The target is a STAS/SEC14 domain-containing protein from Hymenobacteraceae, and the sequence used may be a single domain of it. The binding site is a helical surface that mixes hydrophobic and charged side chains.

Target sequence: MNIFHNSFIKLDYEPTTDVLSVNMPTVNVVNMSEVKHTLEIIVEHVRSYDVKRLLVDARKTEIEIDEDIYTAIVSEFSRSLMATRLQKVARIVSSSTVRENVVKKVYGENKLTLEFKNFTDIAPAMEWLVQRER

The binder is a nanobody (VHH) of 119 residues, numbered sequentially along the chain rather than by an antibody scheme.

Starting sequence: QVQLQESGGGLVQAGGSLRLSCAASGSTDLILTMGWYRQAPGKLRELVAAISFLGSTDYADSVKGRFTISRDNAKNTVYLQMNSLKAEDTAVYYCNAEDLASPGRPIYWGQGTQVTVSS

Every structure and outcome here is computed, and nothing has been measured. At the start, the nanobody's CDR1 lies along target Met32, Ser33 and Lys36. CDR2 covers a patch that includes target Leu39, Glu76 and Phe77, and CDR3 reaches target Asp68, Ile69 and Ala72. Each mutant is made from the best design so far and compared with it. Edits always refer to the binder.

The mutant T28Y+I31P+F53L is far less likely to bind, by the model. Beforehand, binder Thr28 grazes target Lys36, the backbone of binder Ile31 hydrogen-bonds to that lysine, and binder Phe53 rests against target Lys36, Leu39 and Glu76. The mutant cannot be placed reliably. Proline may distort CDR1 and leucine offers less surface than phenylalanine, but the effects cannot be separated.

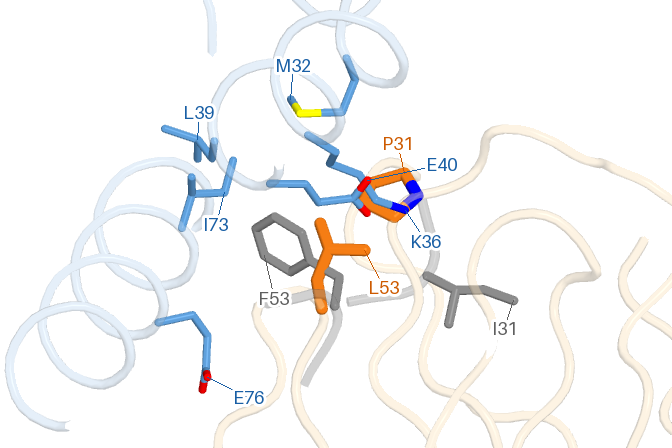
F53L and I31P, overlaid on the earlier design's pose near target Lys36, Leu39 and Glu76, with old side chains gray, new ones orange and target residues blue. Dashes in these pictures mark polar contacts in a single prediction; the discussion ignores those that don't recur across predictions.

With T28P+D58Y+R105K, predicted binding is much weaker. Binder Thr28 and Asp58 make only glancing contact with target Lys36 and Arg79, respectively, whereas binder Arg105 forms a salt bridge with target Asp68. No dependable pose remains. Lysine keeps the charge but lacks arginine's broad hydrogen-bonding group, though either of the other edits could be responsible.

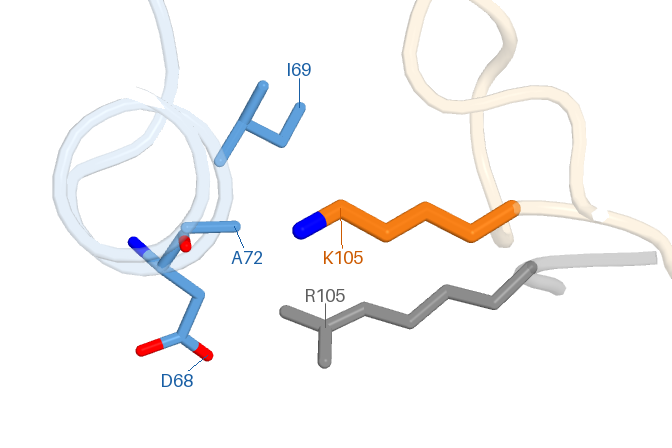
R105K, overlaid on the earlier design's pose, with target Asp68, Ile69 and Ala72.

L30I+S52Y+F53L also weakens predicted binding sharply. In the starting design, binder Leu30 touches target Met32, and the small binder Ser52 hydrogen-bonds to target Glu76, next to Phe53. The mutant's position is uncertain. A tyrosine may not fit where serine sits so close to the glutamate. F53L has now appeared in two poor mutants, but never alone.

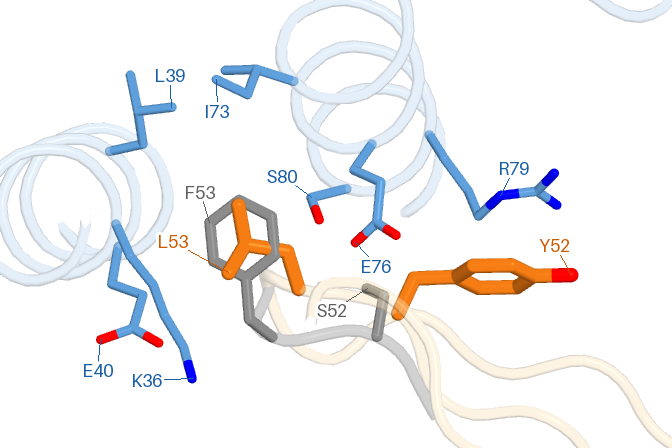
F53L and S52Y, with target residues including Lys36, Leu39, Glu76 and Arg79.

The single edit L100D makes the nanobody less likely to bind, by the model. Binder Leu100 in CDR3 lies against target Ala72, and with aspartate there the model settles on no clear arrangement. An alanine methyl group offers nothing to compensate a carboxylate for lost water, so this spot probably suits a nonpolar side chain.

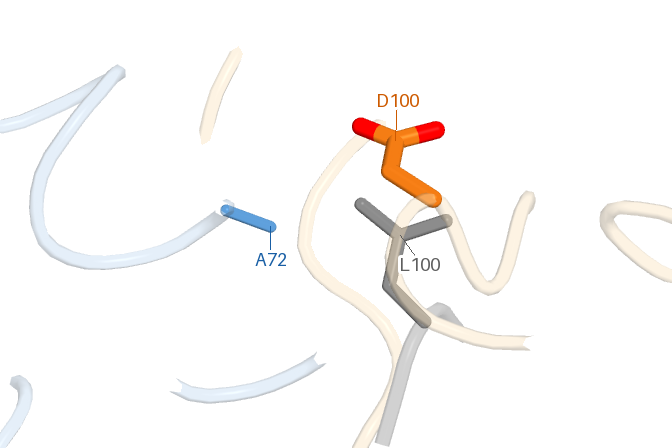
L100D beside target Ala72.

Predicted binding is stronger with L32N. Binder Leu32 in CDR1 leans on target Lys36, while the smaller, polar Asn32 only brushes target Glu76. Elsewhere, binder Asp29 gains a hydrogen bond to target Ser33, binder Ser56 gains one to target Glu76, and binder Leu100 reaches target Ile73. The benefit may come from letting the surrounding loops settle, since the asparagine itself contributes little contact. L32N is carried forward.

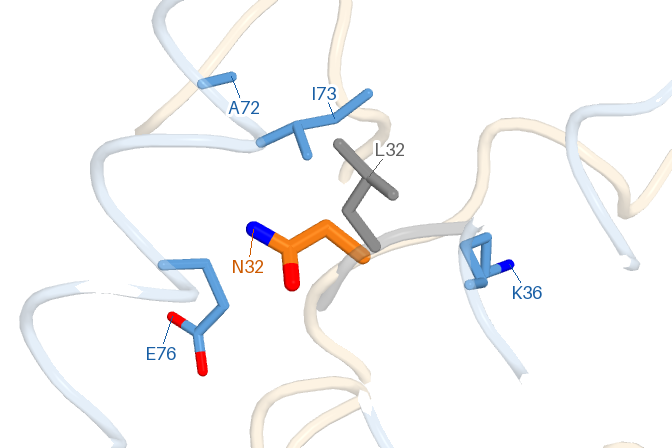
L32N with target Lys36, Ala72, Ile73 and Glu76.

Adding A101Y gives weaker predicted binding. Binder residue 101 touches target Ile69 whether it is alanine or tyrosine, so the ring finds no new partner. Meanwhile, the hydrogen bond from binder Ser56 to target Glu76 disappears. Extra bulk in CDR3 may shift the nanobody enough to disturb CDR2.

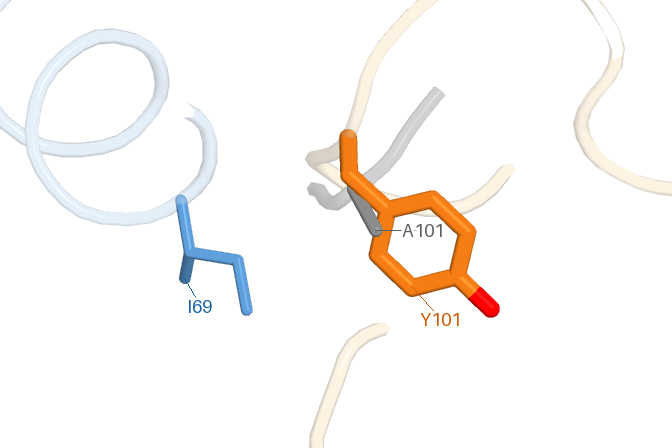
A101Y beside target Ile69.

By the model, the L54W mutant is much less likely to bind. Binder Leu54 in CDR2 nestles among target Leu39, Glu40, Glu76, Phe77 and Ser80, and its replacement leaves no trustworthy pose. Tryptophan is also hydrophobic, so the likely problem is shape: its large, rigid ring may not fit a recess that accommodates leucine.

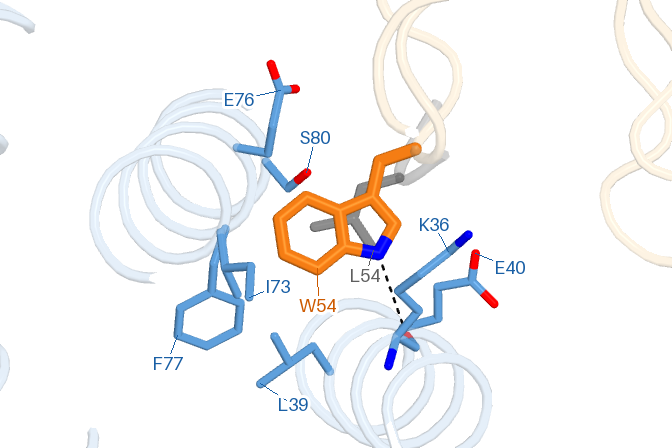
L54W among target residues including Leu39, Glu40, Phe77 and Ser80.

I31W brings a large drop in predicted binding. Binder Ile31 engages target Lys36 through a backbone hydrogen bond, which tryptophan could in principle retain, yet the mutant cannot be docked with confidence. The bulky ring may crowd the interface or reshape the loop that presents this backbone.

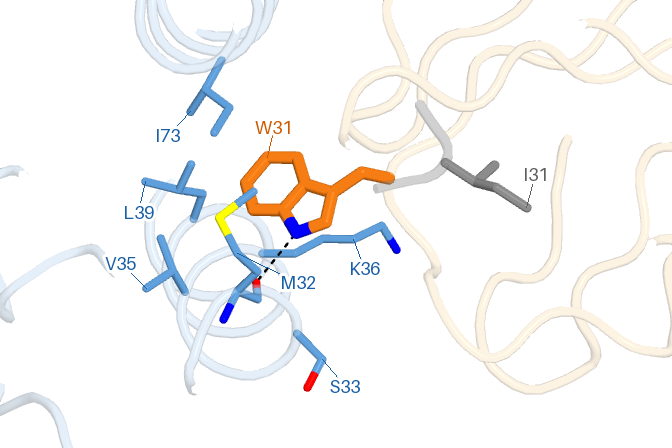
I31W with target residues including Met32, Ser33, Lys36 and Leu39.

For D29Y, predicted binding is weaker. Binder Asp29 hydrogen-bonds to target Ser33 and, through its backbone, to target Lys36. Tyr29 gives up both bonds and lies against target Val29 and Met32 instead. Binder Leu30 loses its contact with Met32, although binder Leu100 gains one with target Ile69. The new hydrophobic contacts apparently do not repay the lost polar anchoring.

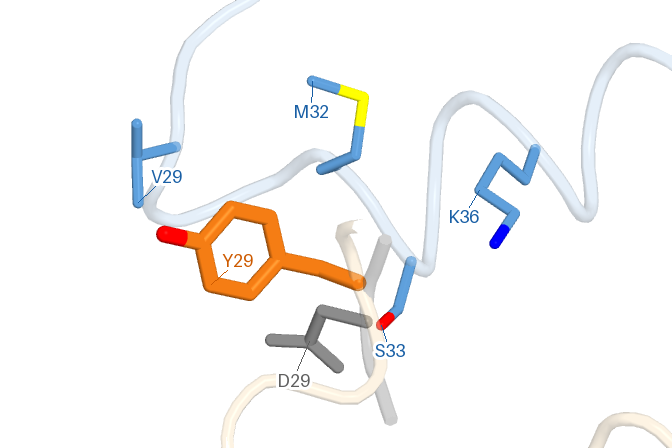
D29Y with target Val29, Met32, Ser33 and Lys36.

The mutant N32H+F53A+L54V is far less likely to bind, by the model. It enlarges binder Asn32, which lightly touches target Glu76, and shrinks binder Phe53 and Leu54, which together cover target Lys36, Leu39, Glu40, Glu76, Phe77 and Ser80. No reliable complex emerges. Loss of hydrophobic bulk from CDR2 is a plausible cause, though the histidine may also contribute.

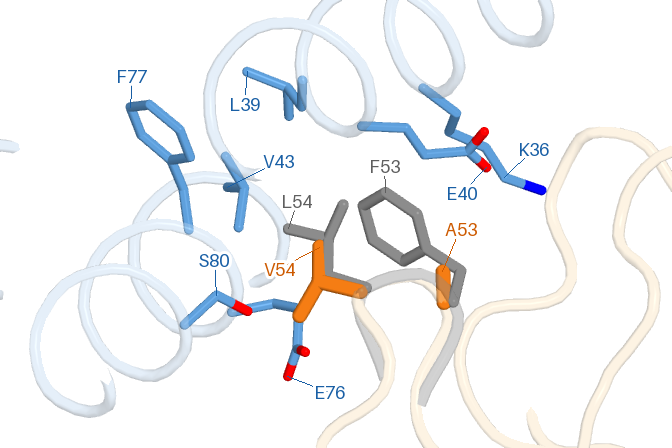
L54V and F53A, overlaid on the earlier design's pose, with target residues including Leu39, Val43 and Phe77.

L30T weakens predicted binding. In the best design so far, binder Leu30 spans target Met32 and Ile69, whereas the shorter, more polar threonine reaches only Met32. Binder Asp29 also loses its hydrogen bond to target Ser33. A new backbone hydrogen bond from binder Leu54 to target Arg47 does not appear to compensate, suggesting that leucine's reach across the two hydrophobic residues matters.

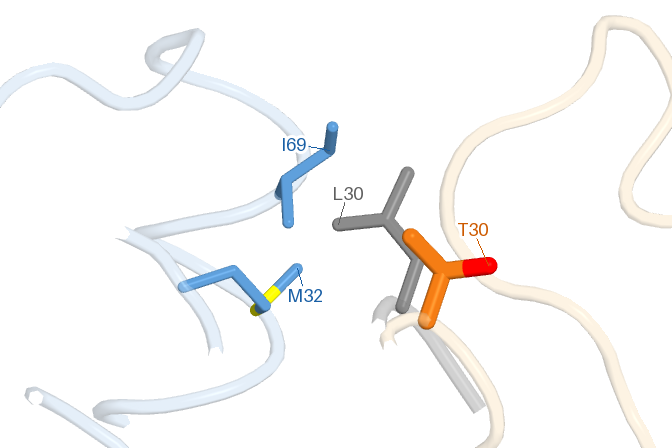
L30T with target Met32 and Ile69.

With D29T, the nanobody is much less likely to bind, by the model. The hydrogen bonds from binder Asp29 to target Ser33 and Lys36 give way to an unresolved pose. Like tyrosine, threonine removes a negative charge near the lysine and may alter the loop's shape. The contacts do not explain why the smaller replacement carries the larger penalty.

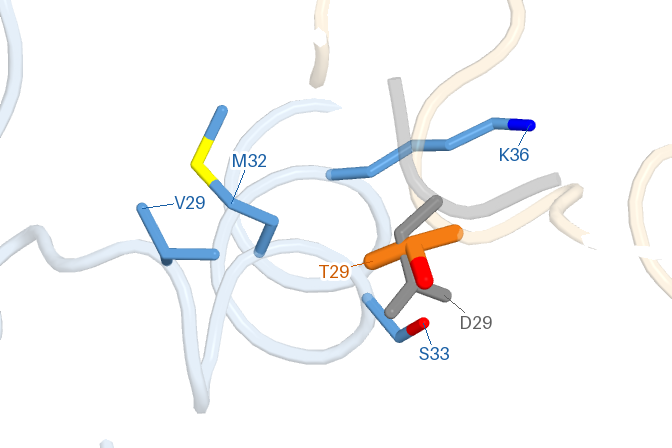
D29T with target Val29, Met32, Ser33 and Lys36.

S56R strengthens predicted binding. Binder Ser56 in CDR2 hydrogen-bonds to target Glu76 and touches target Arg79. Arg56 turns that hydrogen bond into a salt bridge and still lies against Arg79, despite their like charges. Binder Leu54 gains a backbone hydrogen bond to target Arg47, while binder Asp29 loses its bond to target Ser33 and binder Phe53 loses contact with target Leu39. The salt bridge plausibly outweighs these costs, and S56R joins L32N in the best design so far.

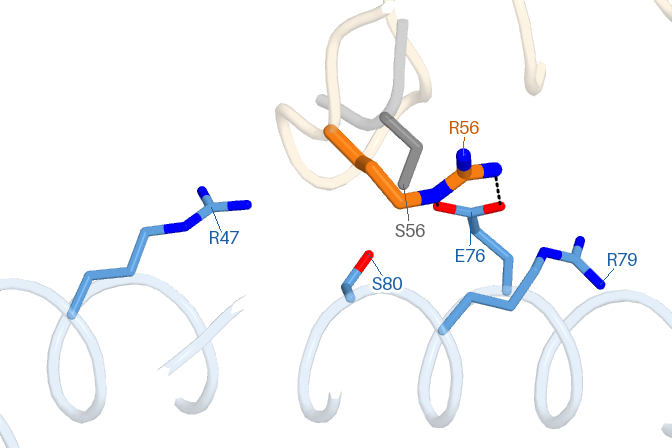
S56R with target Arg47, Glu76, Arg79 and Ser80.

Predicted binding falls steeply with L54W+R56S+L100I. These edits replace binder Leu54 in its recess, remove the salt bridge from binder Arg56 to target Glu76, and change the branching of binder Leu100 against target Ala72. The model finds no convincing placement. L54W alone was already strongly unfavorable and R56S reverses a gain, so the result says little about isoleucine at position 100.

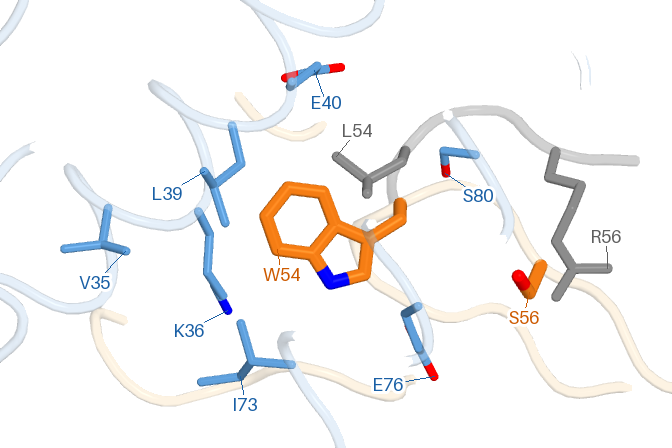
L54W and R56S with target residues including Leu39, Glu40, Glu76 and Ser80.

G104S leaves the nanobody far less likely to bind, by the model. Neither glycine nor serine at this CDR3 position makes a consistent contact with the target. The one new feature is that binder Arg71 comes near target Lys36, a pairing of like charges. An indirect effect through loop shape is possible, but the contacts do little to explain so large a loss.

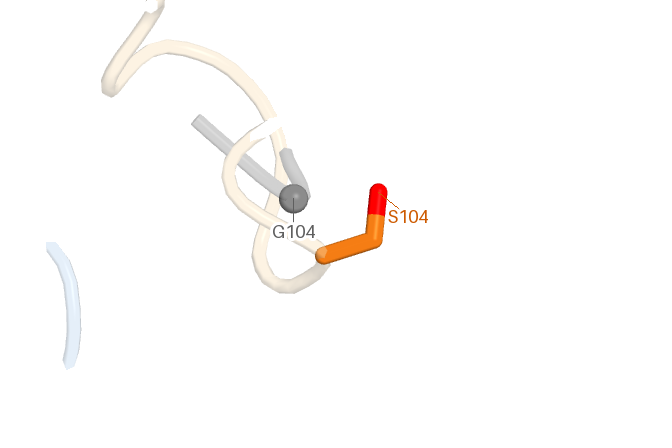
G104S, with no target residue close enough to be drawn.

With F53W+S102G+G104S, predicted binding is stronger. Binder Phe53 touches target Lys36 and Glu76, and Trp53 keeps these contacts while extending to target Leu39, Glu40 and Ile73. Binder Leu30 gains contact with target Ser33 and framework Asn73 with target Glu40, while binder Leu54 loses contact with target Leu39. Binder positions 102 and 104 have no lasting target contact before or after. The broader ring is an appealing explanation, but F53W is not tested alone. G104S is tolerated here despite its earlier penalty, perhaps because Gly102 restores flexibility to the loop. All three edits are kept.

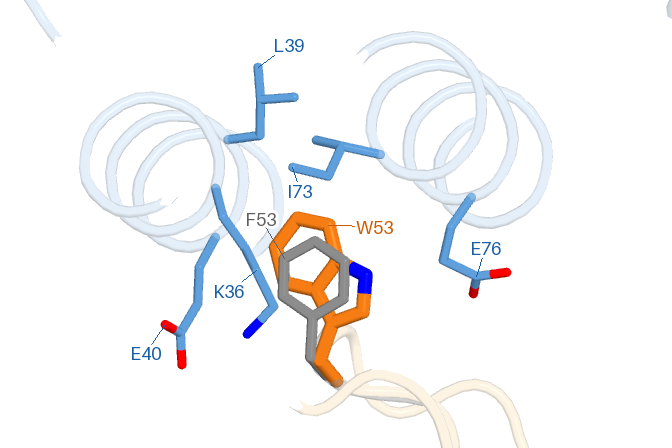
F53W with target Lys36, Leu39, Glu40, Ile73 and Glu76.

The best design overall carries L32N+F53W+S56R+S102G+G104S. By the model, it is far more likely to bind than the starting nanobody, and its interface is predicted with confidence.

Final sequence: QVQLQESGGGLVQAGGSLRLSCAASGSTDLINTMGWYRQAPGKLRELVAAISWLGRTDYADSVKGRFTISRDNAKNTVYLQMNSLKAEDTAVYYCNAEDLAGPSRPIYWGQGTQVTVSS

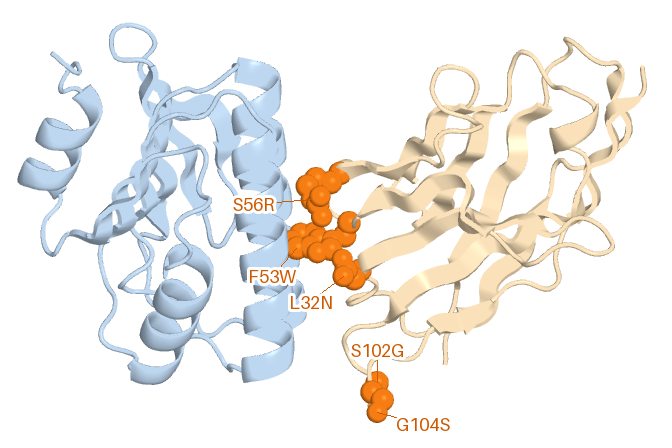
The whole final complex, with the target pale blue, the binder pale orange and side chains that differ from the start as orange spheres.

For this target, the predictions favor an interface centered on CDR2. Binder position 53 suits a large aromatic side chain spread across target Lys36, Leu39 and Ile73, while position 54 suits leucine against target Val43 and Phe77. Target Glu76 is the main polar partner, accepting a hydrogen bond from binder Ser52 and a salt bridge from binder Arg56. Framework Asn73 adds a hydrogen bond to target Glu40.

In CDR1, the predictions favor keeping Asp29 and Ile31, whose backbones hold target Lys36, and the hydrophobic Leu30 across target Met32 and Ile69. Asparagine is preferred to leucine at binder position 32. In CDR3, they favor a nonpolar Leu100 against target Ala72 and a small residue at 101. Binder Arg105 ends up hydrogen-bonded to the backbone of target Asp68, though its value is not isolated.

The changes to avoid, by the model, are added bulk at binder positions 31, 54 and 101, a negative charge at 100, a shorter polar residue at 30, and replacement of Asp29. Every mutant that shrinks residue 53 also fares poorly, though always alongside other edits. Serine at 104 is favored only in combination with Trp53 and Gly102, so even a position away from the target needs to be judged with the rest of the sequence.